# Fitting a minibinder to a protein-glutamate methylesterase

A tryptophan, the only one in the target sequence, lies on a strand at the binding site of this protein-glutamate methylesterase from Acidithiobacillus. All structures and binding effects described here were predicted by computation, and none was measured.

Target sequence: MKNHMRLIRSGAQFAVQVFGGPLVKHHRPSVDVLFRSVAQVAGRNAWGVIMTGMGDDGAQGLLEMHQAGARTIAQNESSCVVFGMPKEAIKLGGVDEVVALTHIASRLPRSIEEAR

Starting 94-residue binder: MKPKKFGYVIANRIKIIKENEEIPDFSKIDPDDNLVIIVAPSPSPGNPKALIYAIPKKEVEKSKKEIEKDLKEINKEVDKENIEYLKKEKKKKQ

Folding the sequences together gives this model.
Amino acid sequence: MKNHMRLIRSGAQFAVQVFGGPLVKHHRPSVDVLFRSVAQVAGRNAWGVIMTGMGDDGAQGLLEMHQAGARTIAQNESSCVVFGMPKEAIKLGGVDEVVALTHIASRLPRSIEEAR
Amino acid sequence: MKPKKFGYVIANRIKIIKENEEIPDFSKIDPDDNLVIIVAPSPSPGNPKALIYAIPKKEVEKSKKEIEKDLKEINKEVDKENIEYLKKEKKKKQ
Repeated sequence: MKNHMRLIRSGAQFAVQVFGGPLVKHHRPSVDVLFRSVAQVAGRNAWGVIMTGMGDDGAQGLLEMHQAGARTIAQNESSCVVFGMPKEAIKLGGVDEVVALTHIASRLPRSIEEAR
Repeated sequence: MKPKKFGYVIANRIKIIKENEEIPDFSKIDPDDNLVIIVAPSPSPGNPKALIYAIPKKEVEKSKKEIEKDLKEINKEVDKENIEYLKKEKKKKQ
């Protein structure tokens, strides 16, 4: 598929909408576009996870989620086949925790309890 | 996958609504239960995958095992696609 995705909200309900548009940093679909939409419609109620992948797509969008109050997690180097996107996200400062793939799920409830 | 009600919008597959398509009938979706949105997108160039969960806050803890399983499955597919993509880029020549 050669289109972007975004999270949309109608009242208390969410869906993913596919749409066309320009390339974003040479990507379509762009992870930044998706993460940015999550920051906008879910804010502090969201957790963003950036995982193994080439390049820097998603790093800026995850920072935007972080700035909106979301909890953000990056896969650590030792569990990545390609430590690109998580590395760039960490570099930008938009990552709350860096953990191995197998530990990502265990971190989710603690963010809620810490009242983020 | 699992019946959608808690934590399932598209577990390893995204339900996609085209831009000019009507949004599905949201009147049949359960009321807002203080939902948590968990997003783990795939950087796949041709077949976008994402784990997008909408889970009531009180059910997040109970959902951890399923979330862990789905993250591992997505990561495994992403690794395969990245490796294949890198091989194609090395063989790309004009």

Initially, the binder's third strand formed backbone hydrogen bonds with that residue, target Trp47, and with target Val49. A binder loop paired with target Val16 and Val18, while the binder's helix lay across target Pro109, Leu108 and Met51. Each step made substitutions in the parent sequence, meaning the best binder so far.

## F6E/F26P

Binder Phe6, in the first strand, had no steady contact, while loop residue Phe26 rested on target Gln13, Phe14 and Ala15. The binder with F6E/F26P was a stronger predicted hit and became the parent sequence. Glu6 reached target Met5 and Val18, and Pro26 kept only Gln13. The third strand's contacts also changed, so the gain may have reflected a broader resettling, attributable to neither substitution alone.

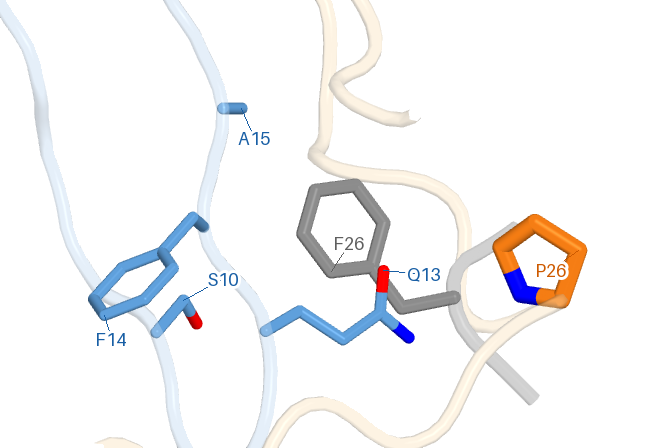
F26P beside target Gln13, Phe14 and Ala15, with the old side chain gray, the new one orange and target residues blue. Here and below, any dashes link polar atoms that lie close in one sampled model; a bond that most other predictions lack is treated as absent in the text.

## V60L

Val60, in the binder's helix, grazed target Leu108 and Pro109. Modelling placed V60L level with the parent sequence, which was retained. Leu60 made no steady contact, so its extra carbon apparently added nothing.

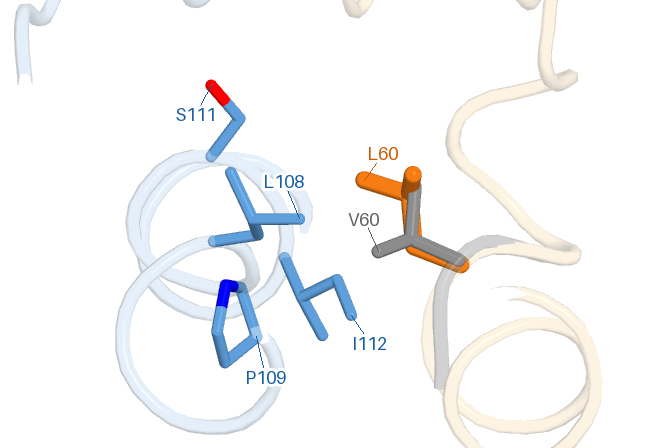
V60L near target Leu108 and Pro109.

## I37V/I52P/E89I

Binder strand residues Ile37 and Ile52 touched target Leu108 and Val16, respectively, while helical Glu89 had no steady partner. This variant was predicted to bind more loosely and was dropped. Val37 only brushed target Trp47 and Leu108, Pro52 still met Val16, and Ile89 remained uninvolved. Thinner packing or a proline disturbing the fourth strand could have been responsible.

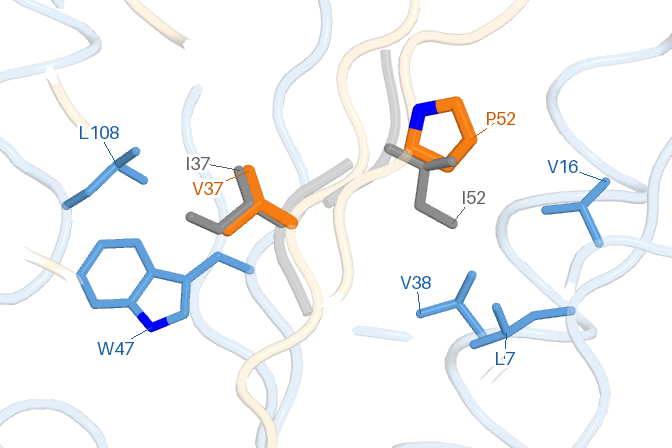
I52P and I37V with target Val16, Trp47 and Leu108.

## I29H/L35V

Binder loop residue Ile29 skimmed target Ala12 and Gln13, and third-strand Leu35 lay against target Asn45, Ala46 and Trp47. Compared with the parent sequence, the variant ranked equally for predicted binding and was not kept. His29 and Val35 made only light contacts, suggesting that a smaller nonpolar residue sufficed at position 35.

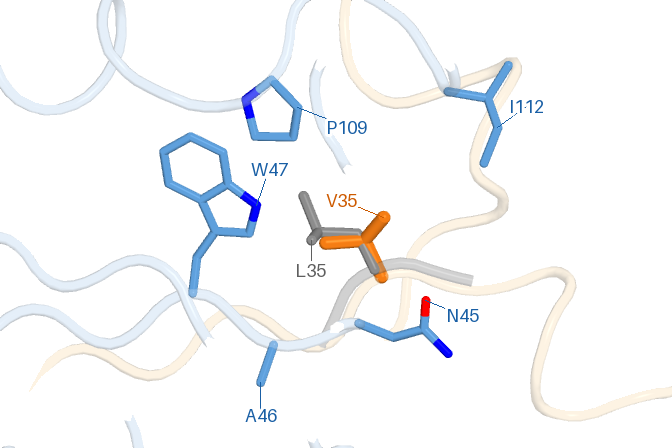
L35V beside target Asn45, Ala46 and Trp47.

## L35M/I37K/Y85F

Binder Leu35 covered target Asn45 through Trp47, Ile37 met target Leu108, and helical Tyr85 met target Met54. The triple variant was a far weaker predicted hit and was discarded. Met35 only grazed target Asn45, while Phe85 kept Met54. Lys37 took over contacts typical of binder Val36, including backbone bonds to target Asn45 and Trp47. The strand may have slipped to avoid burying a charge, although lysine was not tested alone.

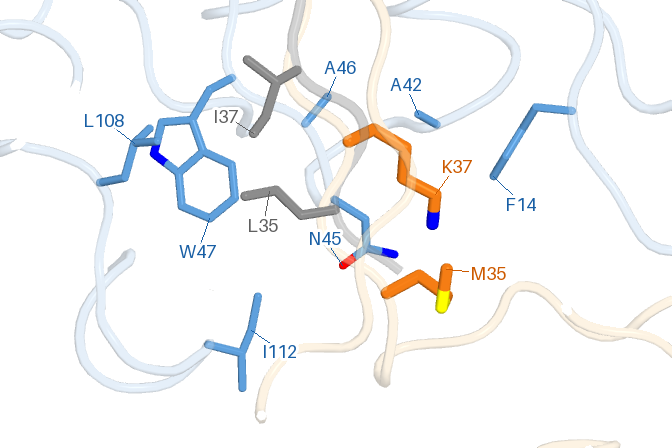
I37K and L35M with target Phe14, Asn45, Trp47 and Leu108.

## I14K/K18L/V36A

In the binder's loop, Ile14 touched target Phe14 through Val16, and Lys18 brushed target Gln17 and Val18. Binder Val36 nestled among target Leu7, Phe14, Ala42 and Ala46. The calculation put the variant level with the parent sequence, which stayed. Lys14 and Leu18 lacked steady contacts, but Ala36 preserved the backbone bonds to target Asn45 and Trp47, which perhaps mattered more than the lost packing.

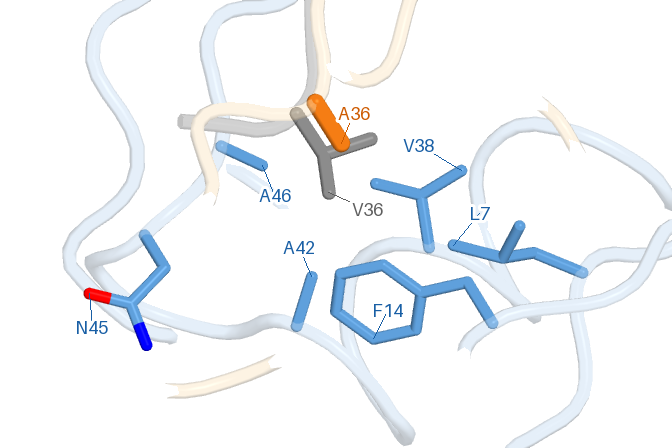
V36A among target Leu7, Phe14, Ala42 and Ala46.

## D25S

Binder loop residue Asp25 lightly touched target Gln13. With D25S, the binder was expected to bind just like the parent sequence, and the substitution was left behind. Ser25 remained peripheral, and a new hydrogen bond from binder Asn82 to target Thr52 brought no evident benefit.

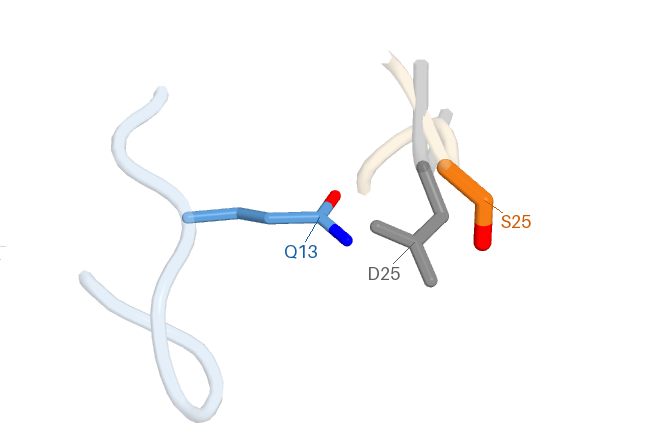
D25S beside target Gln13.

## P41T

Pro41, ending the binder's third strand, sat against target Met51. The P41T variant ranked higher for predicted binding and became the parent sequence. Thr41 kept that contact and hydrogen-bonded to the backbone of target Thr52. Elsewhere, binder Tyr8 and Asn82 gained bonds to target Ser30 and Thr52, respectively. Threonine offers hydrogen-bond donors that proline lacks, which plausibly explained the gain.

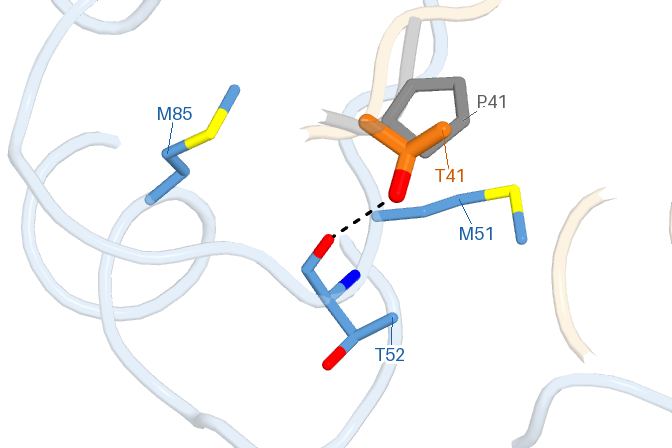
P41T with target Met51, Thr52 and Met85.

## V9M/I29V/Y85L

Binder Val9, in the second strand, touched target Met5, while Ile29 grazed target Ala12 and Tyr85 met target Met54. The variant was a comparable hit in the prediction and was not adopted. Met9 added target Val16 and Leu34, Val29 stayed marginal, and Leu85 kept Met54. Contacts lost by binder Glu6 and Tyr8 may have offset the added packing.

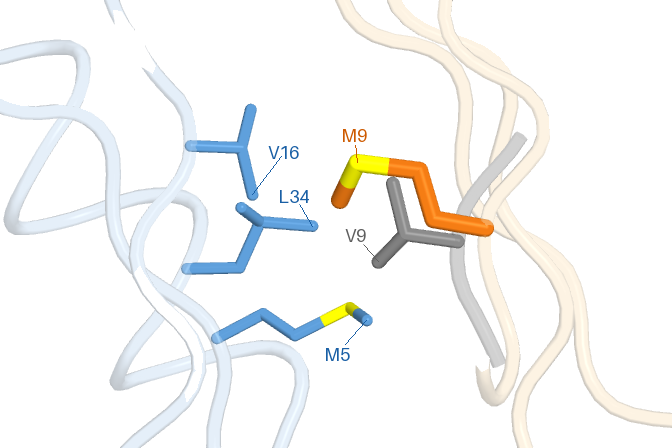
V9M with target Met5, Val16 and Leu34.

## K15T/I16L/K64D

In the binder's loop, Lys15 paired with the backbone of target Val16, and Ile16 brushed target Val16 and Val18. Helical Lys64 lay against target Leu108 and bonded to its backbone. Modelling placed this variant below the parent sequence, so it was dropped. Thr15 kept the pairing and Leu16 settled against target Val16, but Asp64 only skimmed target Ala105 and Pro109. Losing lysine's reach and hydrogen bond probably outweighed any relief of repulsion from target Arg110, though the substitutions were not separated.

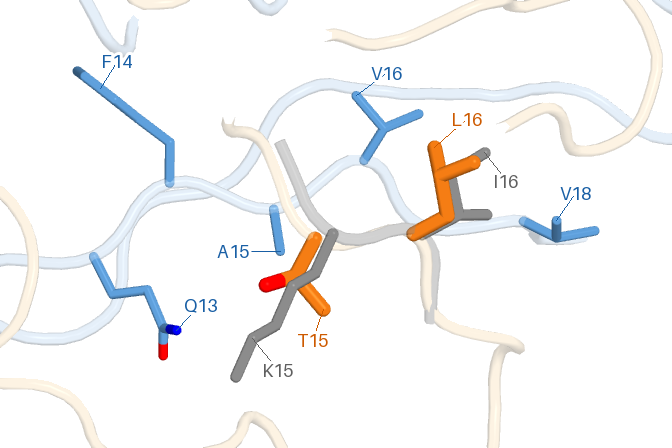
K15T and I16L near target Val16 and Val18.

## I14S/S42N

Binder Ile14 touched target Leu7, Phe14 and Ala15, while loop residue Ser42 paired with target Thr52 and touched Met85. Predicted binding matched that of the parent sequence, which was retained. Asn42 added contact with target Gly53 and a bond to the Met54 backbone, whereas Ser14 disengaged. The effects may have cancelled.

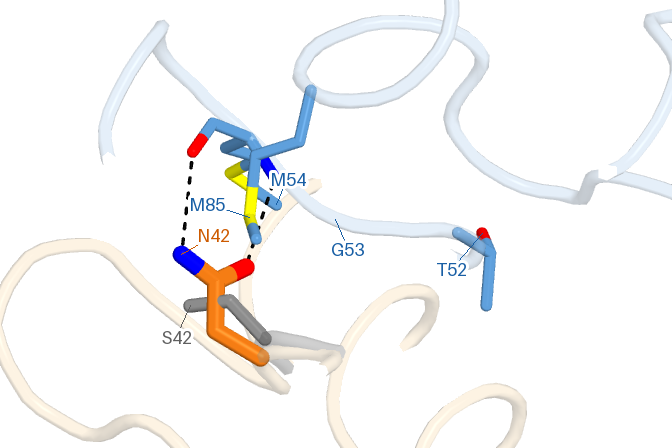
S42N with target Thr52, Gly53, Met54 and Met85.

## I29E

Binder Ile29 made glancing contact with target Ala12. Against the parent sequence, I29E ranked equally for computed binding and was set aside. Glu29 was just as peripheral, which probably explained why its charge was tolerated.

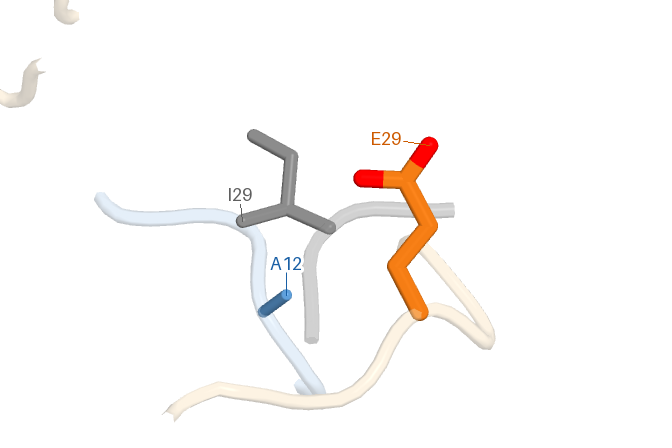
I29E near target Ala12.

## D25E/A54N/I83K

Binder Asp25 now had no steady contact, fourth-strand Ala54 grazed target Phe14, and helical Ile83 rested on target Val81. The variant was a stronger predicted hit and became the parent sequence. Glu25 brushed target Gly11 and Gln13, Asn54 still grazed Phe14, and Lys83 lost contact. Elsewhere, binder Ser42 switched its backbone pairing from target Thr52 to Met54. These contacts did not clearly explain the gain.

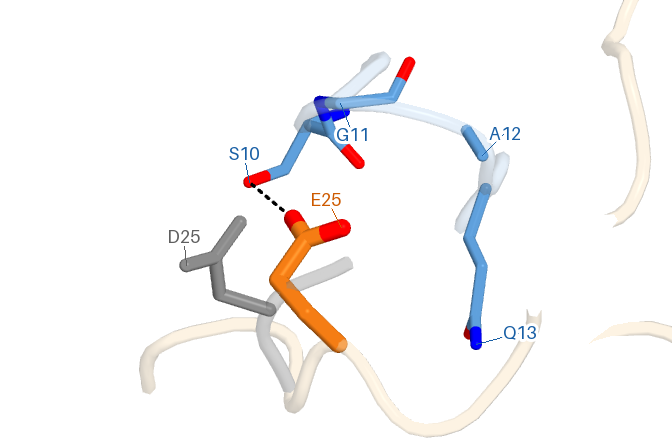
D25E near target Gly11 and Gln13.

## D32M/V60M/I67S

Binder loop residue Asp32 hydrogen-bonded to target Asn45, while helical Val60 and Ile67 touched target Pro109 and Leu108, respectively. The calculation placed the variant far below the parent sequence, and it was discarded. Met32 replaced the bond with packing, Met60 kept Pro109, Ser67 lost contact, and the binder shifted on the target. Removing nonpolar cover from target Leu108 was a likely but unisolated cause.

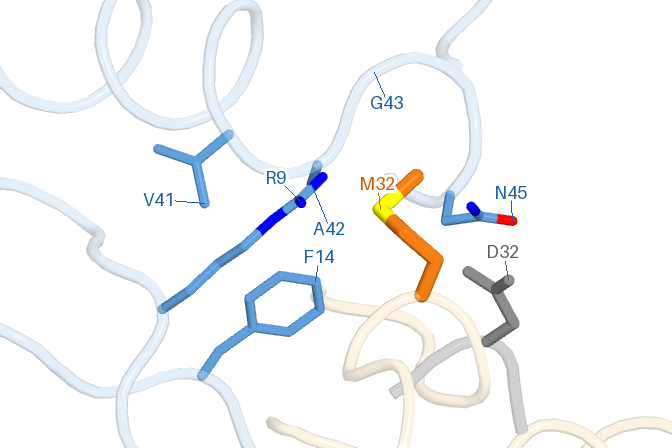
D32M with target Arg9, Phe14 and Asn45.

## D32H

Binder Asp32, the partner of target Asn45, was next replaced alone. The variant was predicted to bind much like the parent sequence, which stayed. His32 scarcely reached Asn45, suggesting that this hydrogen bond was dispensable.

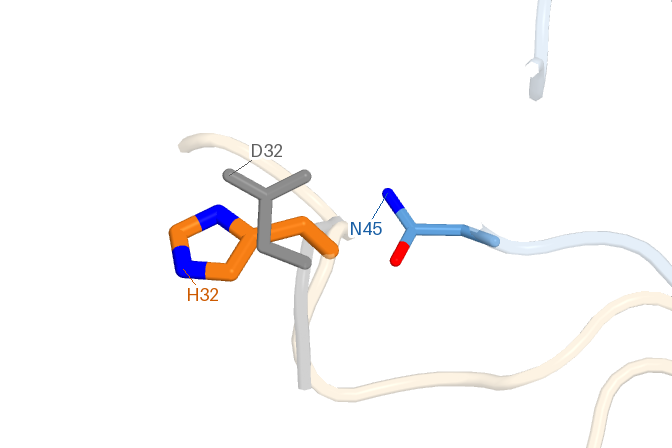
D32H beside target Asn45.

## S27A/S44M/V60I

Binder loop residues Ser27 and Ser44 touched target Gln13 and, faintly, Met54, while Val60 met target Pro109. The variant ranked below the parent sequence for predicted binding and was dropped. Ala27 only brushed target Ala12, whereas Met44 and Ile60 kept the old contacts. Losing Gln13 may have contributed, but the contacts offered little explanation.

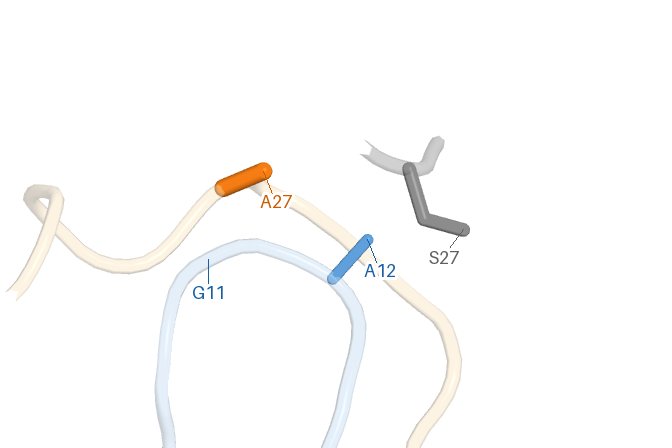
S27A near target Gly11 and Ala12, with the old binder laid onto the new pose.

## L35T

Binder Leu35 lay against target Asn45, Ala46, Trp47 and Pro109. The binder with L35T was a weaker predicted hit and was not kept. Thr35 retained only faint contacts. Since similarly shaped valine had been tolerated alongside I29H in an earlier parent sequence, polarity seemed a likelier cause than size.

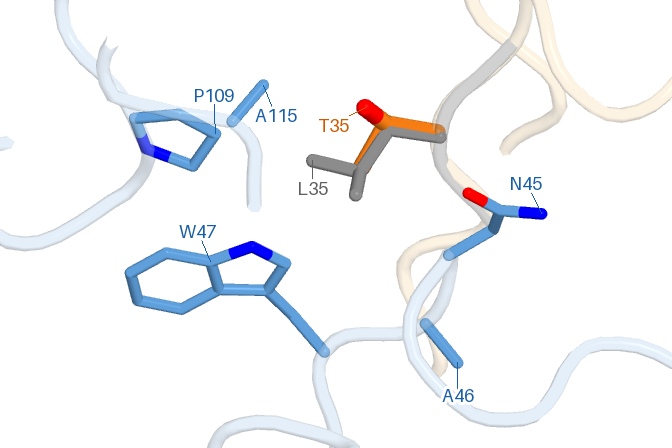
L35T with target Asn45, Trp47 and Pro109.

## F6E/D25E/F26P/P41T/A54N/I83K

The best design carried these six substitutions and ranked far above the start for predicted binding, with a confidently modelled interface.

Final sequence: MKPKKEGYVIANRIKIIKENEEIPEPSKIDPDDNLVIIVATSPSPGNPKALIYNIPKKEVEKSKKEIEKDLKEINKEVDKENKEYLKKEKKKKQ

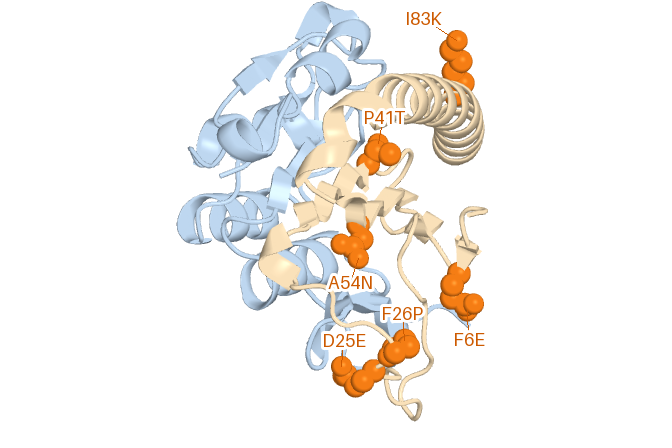
The final complex, with the target pale blue, the binder pale orange and side chains that differ from the start as orange spheres.

The predictions favored a binder whose third strand paired with the target backbone from Asn45 to Met51, supported by a loop paired with target Val16 and Val18. On that strand, they favored nonpolar side chains at binder positions 35 and 37 and a hydrogen-bonding threonine at 41, the only gain traced to a single substitution. On the helix, lysine at 64 and isoleucine at 67 appeared to suit target Leu108.

Binder positions 14 and 29 tolerated varied chemistry. The predictions argued against a small polar residue at 35 and, less certainly because other substitutions came with them, against lysine at 37, proline at 52, aspartate at 64 and serine at 67.